The target is phosphoribosyl-ATP pyrophosphatase from Bacillus cereus.

Target sequence: MENTFKLLFETIEERKRNPLPESYTNYLFSKGEDKILKKIGEECTEVIIASKNNDKEELVKEMVDVLYHCFVLLAEKNIPLEDIMEEVTERNGKLSRVGDRREIDTL

Starting antibody Fv, numbered sequentially along each chain: VH: QITLKESGPTLVKPTQTLTLTCTFSGFSLSTEGEVVSWIRQPPGKALEWLASIFWDDSKYNNPSLKSRLTVTKDTSKNQVVLTMTNMDPVDTATYYCARREMTPLVPFSKVVWGQGTLVTVSS VL: DIQMTQSPSSLSTSVGDRVTITCRASQGNPLDFAWYQQKPGKAPKLLIYAASSLASGVASRFSGSGSGTDFTFTISSLQPEDVATYFCQQAGRGGRTFGQGTKLEIK

Computed backbone of the complex, before any changes:
């Protein structure tokens, strides 16, 4: 799982470094942040529709489109994927430490 | 159902300008992701991509033909027009328009072809 | 400026035989790599996209493989209706480039 998402993000960054004329990713970079943000909202709406229609195959496709556009936003703003993974890991670590003790460290 | 049909002259003389119209239905070239391309095939030879026009009016022409090609669209009529100047007998070919959808992750060629129209260039 | 070298240029074989056609691209990493079937007087029909994905409604005896610069198309068991010209296509740098085709006939 982590390797697959990392490869997806690396592909997006490669398109930024070495543009290809018919690449959808390069189209997004050429339009800039506001276009990418609009696409995130649109794809999220498609996720909602697919879920309400009980269309599992379409739901998976639209969810992938949401994640893809979020990664394009990260690349557009020069945010490394590692920052996202660190946040996830930190939250999981906090949940693990709170387990049986249910205490927040005083230090 | 997506369909495309090419129309225009079937015979032109050398040096004349060719104008072909692609009329399509089942999609709009104003919809994000829609791309229409022109492709030709000389008799007995390989297909040759000529140009693509995108939903946002972006265009890419084959570099070997770039100065001779103009592609425009009329989204209200569901049409794309190819203009090719200074025709020569070597330009004799079947000309196709084709539609594809640009996808974000995997290049996906859901290409729907028109029937094609044979254009003969001779004196 | 991509060049496609497709081989063989023609092939004559028997019903039930395995058919293999290859394409080599002068540069790797295309946006798409596809295989088409074309019968006389007809528009091309897409068989394989993304190097190995079977297009909708296409028989499972057709397959594709490869990456980078080297791609292979296979018919596992030739049928009479498979008599046609087959050609590869890359999309990416410089638009689209097609192989010259392989004319497939039955002995």
């Amino acid at each position: 799982m982590e390797n697959t998402f990392k490869l997806l993000f690396e592909t997006i960054e490669e398109r930024k470094r070495n543009p290809l004329p018919e690449s959808y990713t390069n189209y997004l970079f050429s339009k800039g942040e506001d276009k990418i943000l609009k696409k995130i909202g649109e794809e999220c709406t498609e996720v909602i529709i697919a879920s309400k229609n009980n269309d599992k195959e379409e739901l998976v496709k639209e969810m992938v489109d949401v994640l893809y556009h979020c990664f394009v936003l990260l690349a557009e703003k020069n945010i490394p994927l590692e920052d996202i993974m660190e946040e996830v890991t930190e939250r999981n670590g906090k949940l693990s430490r709170v387990g049986d003790r249910r205490e927040i460290d005083t230090l | 159902q997506i369909t495309l049909k090419e129309s225009g002259p079937t015979l032109v003389k050398p040096t004349q300008t060719l104008t072909l119209t692609c009329t399509f239905s089942g999609f709009s070239l104003s919809t994000e992701g829609e791309v229409v391309s022109w492709i030709r095939q000389p008799p007995g030879k390989a297909l040759e991509w000529l140009a693509s026009i995108f939903w946002d009016d972006s265009k890419y022409n084959n570099p070997s033909l770039k100065s001779r090609l103009t592609v425009t669209k009329d989204t209200s009529k569901n049409q794309v027009v190819l203009t090719m100047t200074n025709m020569d007998p070597v330009d004799t070919a079947t000309y196709y328009c084709a539609r594809r959808e640009m996808t974000p992750l995997v290049p996906f060629s859901k290409v729907v072809w028109g029937q094609g129209t044979l254009v003969t260039v001779s004196s | 400026d991509i060049q496609m070298t497709q081989s063989p240029s023609s092939l004559s074989t028997s019903v039930g035989d395995r058919v293999t056609i290859t394409c080599r691209a002068s540069q790797g990493n295309p946006l798409d790599f596809a295989w088409y079937q074309q019968k006389p007087g007809k528009a091309p029909k897409l068989l394989i996209y993304a190097a190995s994905s079977l297009a909708s409604g296409v028989a499972s005896r057709f397959s594709g493989s490869g990456s980078g610069t080297d791609f292979t198309f296979t018919i596992s068991s030739l049928q009479p209706e498979d008599v046609a010209t087959y050609f590869c296509q890359q999309a990416g740098r410089g638009g689209r480039t097609f192989g010259q085709g392989t004319k497939l006939e039955i002995k």

Every structure and outcome here is a computed prediction, not a laboratory measurement.

Q: Heavy-chain Leu105 rests against target Tyr68, while light-chain Gly92 has no steady contact. What does heavy-chain Leu105Met + light-chain Gly92Tyr do?

A: Predicted affinity stays about level, so the starting antibody remains the working design. The methionine meets target Leu8 instead, and the tyrosine only grazes target Asn18 and Leu20. Exchanging one hydrophobic contact for another may be an even trade.

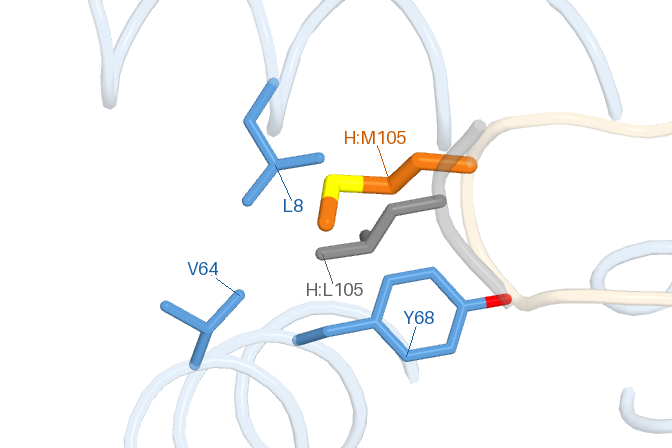
Heavy-chain Leu105Met, with the old side chain gray, the new one orange, and target Leu8, Val64 and Tyr68 blue. Here and below, any dashes link polar atoms that lie close in one sampled model; a bond that most other predictions lack is treated as absent in the text.

Q: Heavy-chain Tyr60 lies against target Pro21, and light-chain Asn29 has no stable partner. How does heavy-chain Tyr60Ala + light-chain Asn29Phe fare?

A: It ranks about the same and is set aside. The alanine just brushes target Pro21, as the phenylalanine does target Arg15. The ring at heavy-chain 60 seems dispensable.

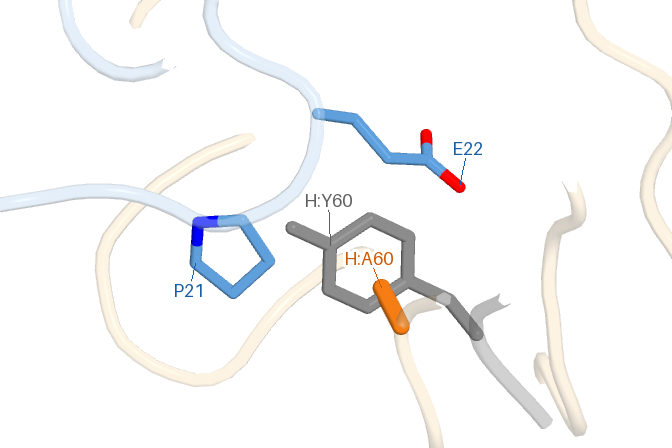
Heavy-chain Tyr60Ala beside target Pro21 and Glu22.

Q: Neither heavy-chain Glu101 nor light-chain Arg93 steadily touches the target. What comes of heavy-chain Glu101Lys + light-chain Arg93Ser?

A: Predicted affinity rises, and both edits enter the working design. The lysine makes no steady contact, and the serine only skims target Leu20 and Pro21, so the contacts do not explain the gain.

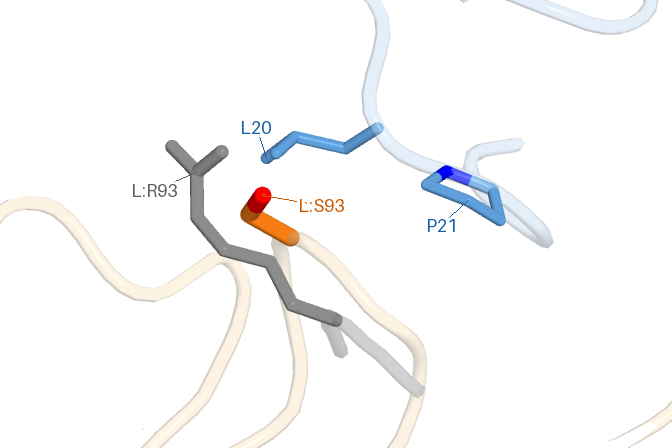
Light-chain Arg93Ser near target Leu20 and Pro21.

Q: Heavy-chain Phe54 sits against target Glu22 and Tyr27, and light-chain Leu31 against target Leu20. What about heavy-chain Phe54Lys + light-chain Leu31Gln?

A: The ranking hardly moves, and neither edit is kept. The lysine hydrogen-bonds to the backbone of target Pro21, while the glutamine stays on target Leu20 and bonds to Arg15. New polar contacts may offset the lost aromatic packing.

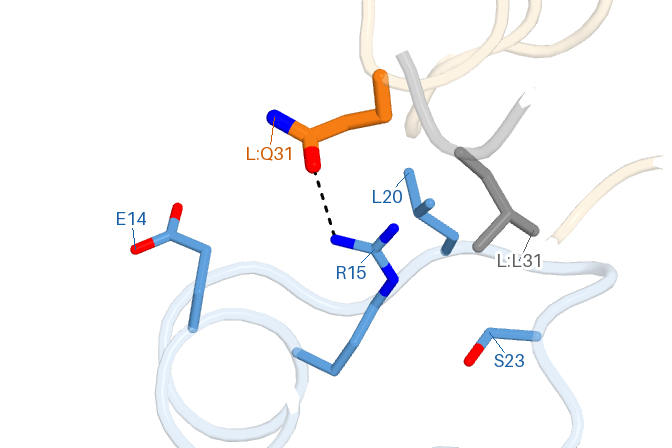
Light-chain Leu31Gln with target Glu14, Arg15, Leu20 and Ser23.

Q: Heavy-chain Arg100, in CDR-H3, forms a salt bridge with target Glu22 and hydrogen-bonds to its backbone. What happens with Arg100Asn?

A: This edit is predicted to improve binding and is carried forward. The asparagine has no steady target contact, but heavy-chain Ser37 now bonds to target Glu22, and heavy-chain Glu32 settles against target Tyr24. Removing the bulky arginine may let its neighbors fit better, outweighing the salt bridge.

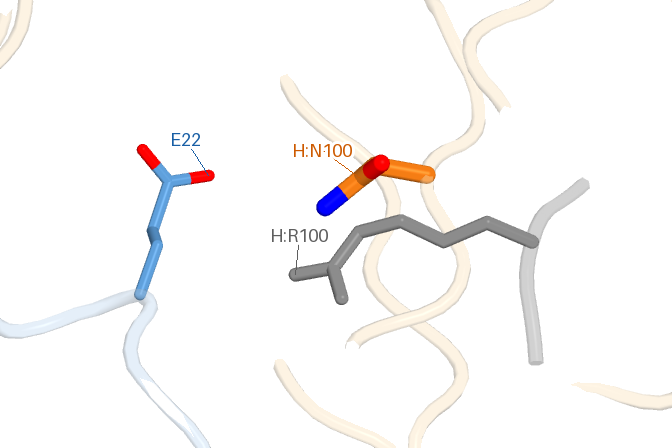
Heavy-chain Arg100Asn and target Glu22.

Q: Light-chain Gly92, in CDR-L3, lightly touches target Pro19, Leu20 and Pro21. How does Gly92Leu compare?

A: It probably ranks worse, so glycine stays. The leucine adds no firm contact, and the hydrogen bonds from heavy-chain Ser37 to target Glu22 and from the heavy-chain Pro104 backbone to target Thr25 disappear, although others form. A side chain here may shift how the antibody sits.

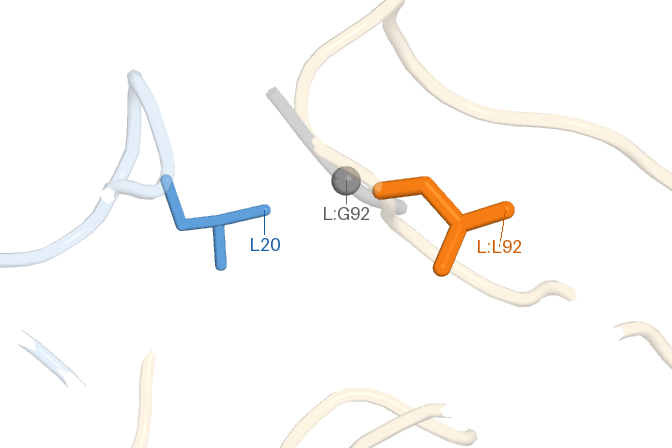
Light-chain Gly92Leu near target Leu20.

Q: Heavy-chain Leu105 now touches target Leu8 and Tyr68, and its backbone bonds to Arg15. Light-chain Asp32 forms a salt bridge with that arginine and touches target Leu20. What does heavy-chain Leu105Met + light-chain Asp32Tyr do?

A: Predicted affinity falls, and the variant is dropped. The methionine nestles among target Leu8, Val64 and Tyr68, while the tyrosine loses the salt bridge and only grazes target Leu20. Since the methionine appeared earlier in a neutral variant, the lost charge pair is the likelier cause.

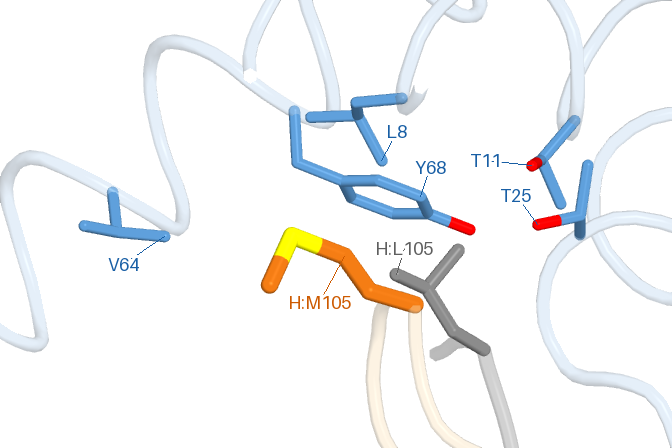
Heavy-chain Leu105Met with target Leu8, Thr11, Thr25, Val64 and Tyr68.

Q: Heavy-chain Glu32 pairs with target Lys35 and Lys39 and bonds to Tyr24, while heavy-chain Pro107 rests on target Leu20. How does heavy-chain Glu32Gln + Pro107Asp rank?

A: Far worse, leaving the working design unchanged. The glutamine loses the salt bridges, though the aspartate gains one with target Arg15 and bonds to the target Tyr24 backbone. Lost attraction to the lysines, lost proline rigidity in CDR-H3, or both could be responsible.

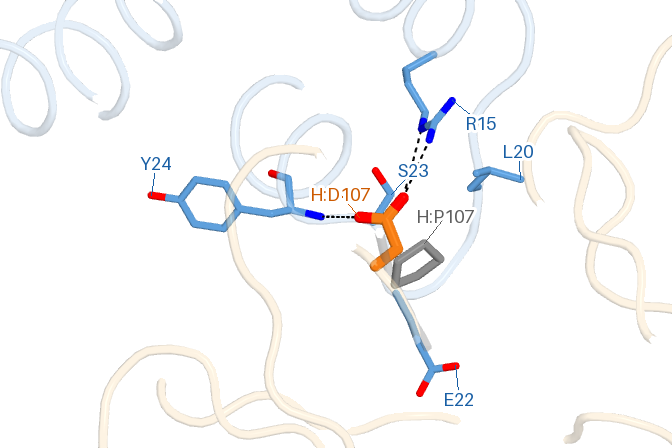
Heavy-chain Pro107Asp among target Arg15, Leu20, Glu22, Ser23 and Tyr24.

Q: Heavy-chain Pro104 contacts target Tyr68 and, through its backbone, Thr25. Heavy-chain Phe108 leans on target Glu22. What follows from heavy-chain Pro104Tyr + Phe108Asn?

A: The pair is predicted to impair binding and is not kept. The tyrosine reaches target Tyr24, Asp65, Tyr68 and His69, but the asparagine has no steady contact. Losing the phenylalanine ring may cost more than the tyrosine adds.

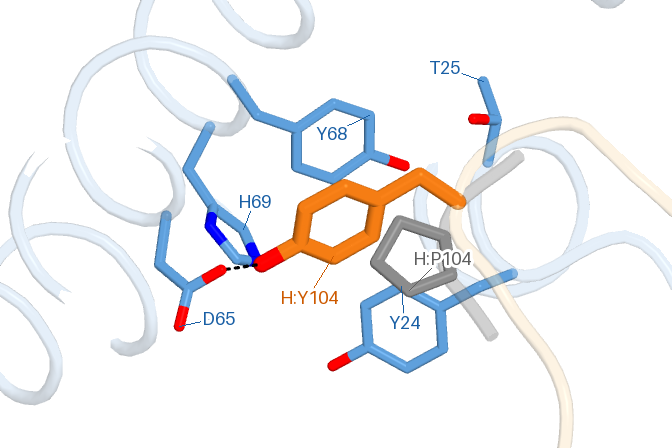
Heavy-chain Pro104Tyr with target Tyr24, Thr25, Asp65, Tyr68 and His69.

Q: With heavy-chain Tyr60 still on target Pro21, and heavy-chain Pro104 on target Tyr68 and Thr25, what does Tyr60Arg + Pro104Glu change?

A: Predicted affinity is much the same, so the working design stands. The arginine bonds to target Ser30 and the Pro21 backbone. The glutamate lies along target Tyr24 and Tyr68 but close to Asp65, where repulsion may cancel any gain.

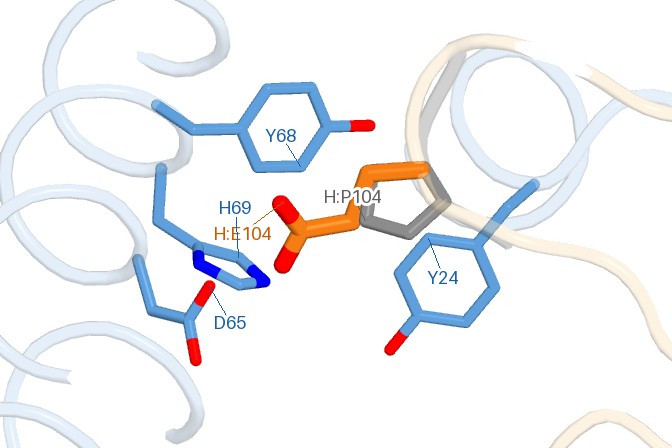
Heavy-chain Pro104Glu with target Tyr24, Asp65, Tyr68 and His69.

Q: Heavy-chain Val35 just reaches target Glu22, and heavy-chain Leu105 contacts target Leu8, Arg15 and Tyr68. What about heavy-chain Val35Gln + Leu105Glu?

A: Predicted affinity is lower, and both edits are discarded. The glutamine remains marginal, while the glutamate gives up the leucine's contacts and sits near target Asp65. A negative charge likely suits neither the hydrophobic patch nor its acidic neighbor.

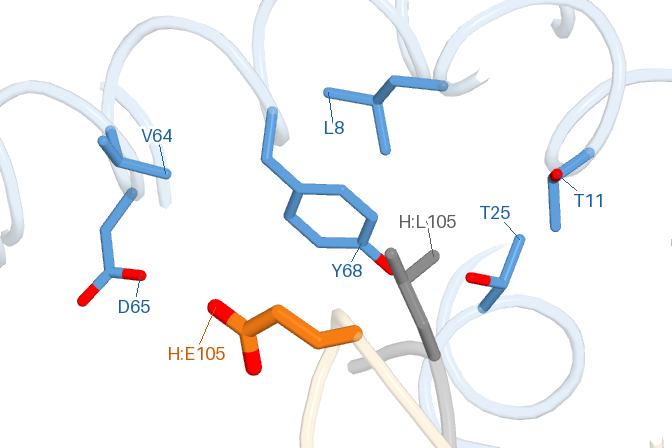
Heavy-chain Leu105Glu with target Leu8, Val64, Asp65 and Tyr68.

Q: How does heavy-chain Tyr60Ala + Pro104Tyr fare, replacing the tyrosine on target Pro21 and the proline on target Tyr68 and Thr25?

A: It ranks better and becomes the working design. The alanine still contacts target Pro21. The new tyrosine fits against target Tyr24, Asp65, Tyr68 and His69, hydrogen-bonds to Asp65 and keeps the backbone bond to Thr25. Since Tyr60Ala appeared earlier in a neutral variant, this broad, uncharged ring plausibly drives the gain, though no variant isolates it.

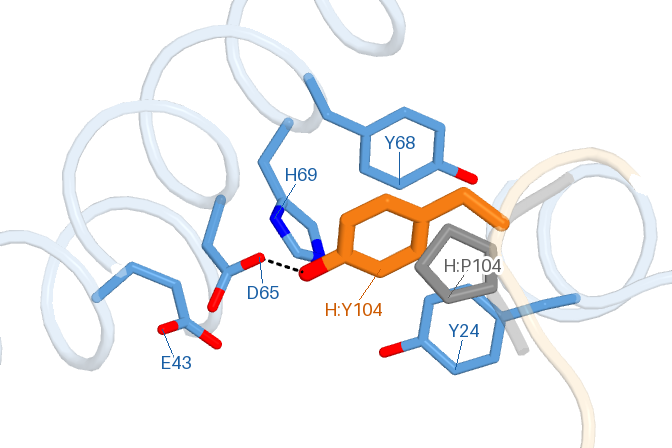
Heavy-chain Pro104Tyr with target Tyr24, Glu43, Asp65, Tyr68 and His69.

Q: Heavy-chain Phe54 now rests on target Tyr27, and light-chain Gly92 skims target Pro19 through Pro21. What does heavy-chain Phe54Leu + light-chain Gly92Ser do?

A: Predicted affinity falls sharply, and neither edit stays. The leucine hardly reaches target Tyr27, while the serine's contacts resemble the glycine's. Heavy-chain Trp55 also loses target Tyr24, and heavy-chain Asp56 its bond to target Tyr27. Leucine may unsettle CDR-H2 without the compensating bond that lysine made, although the serine could contribute.

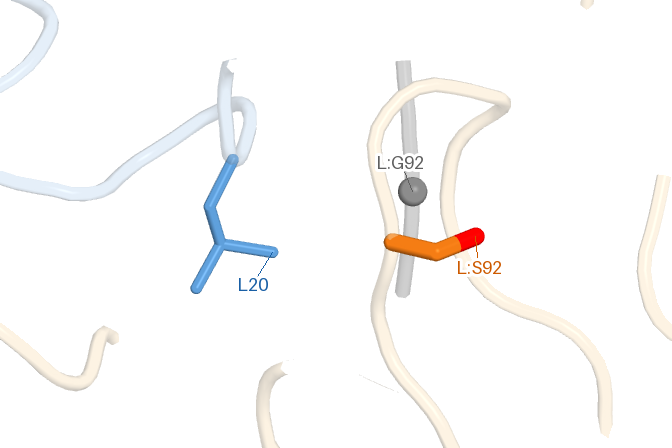
Light-chain Gly92Ser near target Leu20.

Q: Heavy-chain Leu105 now contacts target Leu8, Thr11 and Arg15, and light-chain Arg96 forms a salt bridge with target Glu22. What comes of heavy-chain Leu105Trp + light-chain Arg96His?

A: The variant ranks far worse and is dropped. The tryptophan keeps the leucine's contacts and adds target Tyr68. The histidine offers target Glu22 only a hydrogen bond, and heavy-chain Ser37, Trp49 and Ser52 lose contacts with that glutamate. Disruption there is the likelier cause, though tryptophan's bulk may matter.

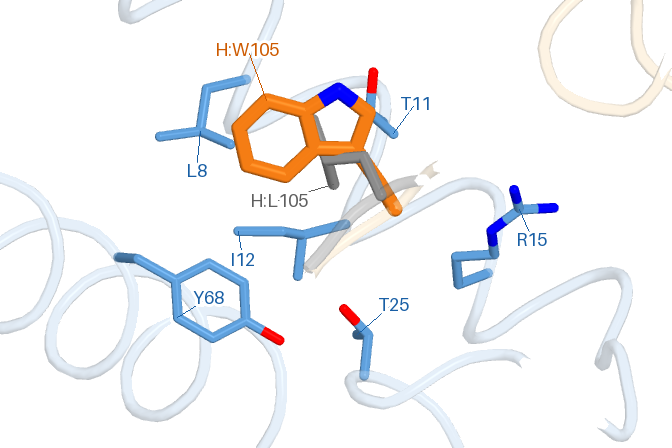
Heavy-chain Leu105Trp with target Leu8, Thr11, Ile12, Arg15 and Tyr68.

Q: Light-chain Ser93 brushes target Pro19 and Pro21. What happens when Ser93Arg restores the original residue?

A: Predicted affinity is essentially unchanged, so serine stays, even though the arginine lies against target Pro19 and bonds to the backbones of Arg17 and Pro19. This suggests that the earlier paired gain owed more to heavy-chain Glu101Lys, although the design has since changed.

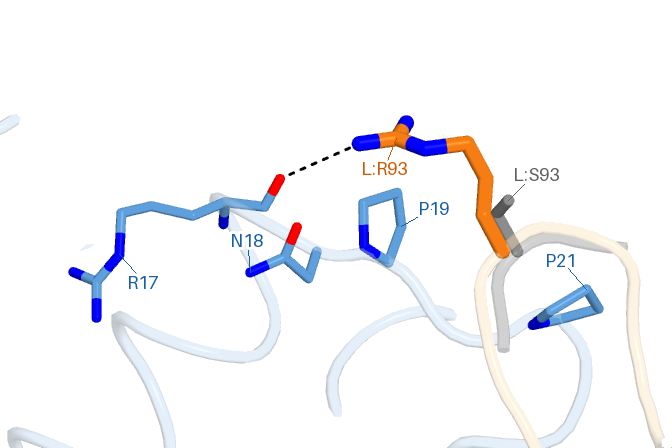
Light-chain Ser93Arg with target Arg17, Asn18, Pro19 and Pro21.

The best design overall carries heavy-chain Tyr60Ala + Arg100Asn + Glu101Lys + Pro104Tyr and light-chain Arg93Ser. It ranks far better than the start, and its interface is predicted with moderate confidence.

Final sequence: VH: QITLKESGPTLVKPTQTLTLTCTFSGFSLSTEGEVVSWIRQPPGKALEWLASIFWDDSKANNPSLKSRLTVTKDTSKNQVVLTMTNMDPVDTATYYCARNKMTYLVPFSKVVWGQGTLVTVSS VL: DIQMTQSPSSLSTSVGDRVTITCRASQGNPLDFAWYQQKPGKAPKLLIYAASSLASGVASRFSGSGSGTDFTFTISSLQPEDVATYFCQQAGSGGRTFGQGTKLEIK

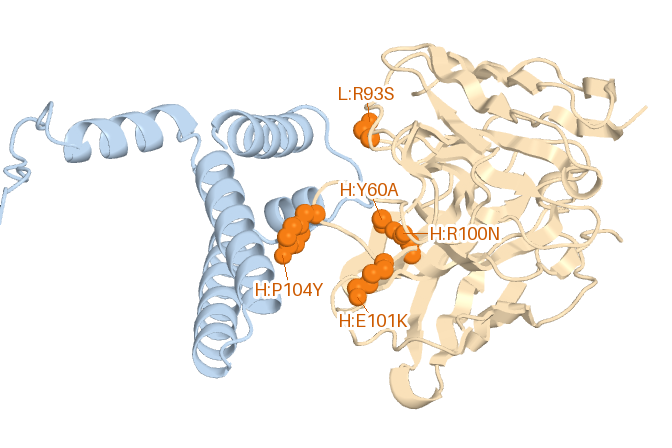
The final complex, with the target pale blue, the antibody pale orange and side chains that differ from the start as orange spheres.

Against the target's helices, the predictions favor tyrosine at heavy-chain 104, beside target Asp65 and Tyr68, and a hydrophobic residue such as leucine at heavy-chain 105, on target Leu8. They also favor aromatic rings at heavy-chain 54, 55 and 108, covering target Tyr27, Tyr24 and Glu22.

Charge pairs appear to anchor the rest, though the evidence comes from paired edits: heavy-chain Glu32 with target Lys39, light-chain Asp32 with target Arg15, and light-chain Arg96 with target Glu22. Not every salt bridge earns its place, since asparagine is preferred to arginine at heavy-chain 100. Lysine seems favored at heavy-chain 101, while heavy-chain 60 and light-chain 93 are tolerant. The predictions argue against breaking the anchoring pairs or putting an acid at heavy-chain 105, and they offer no reason to replace the glycine at light-chain 92.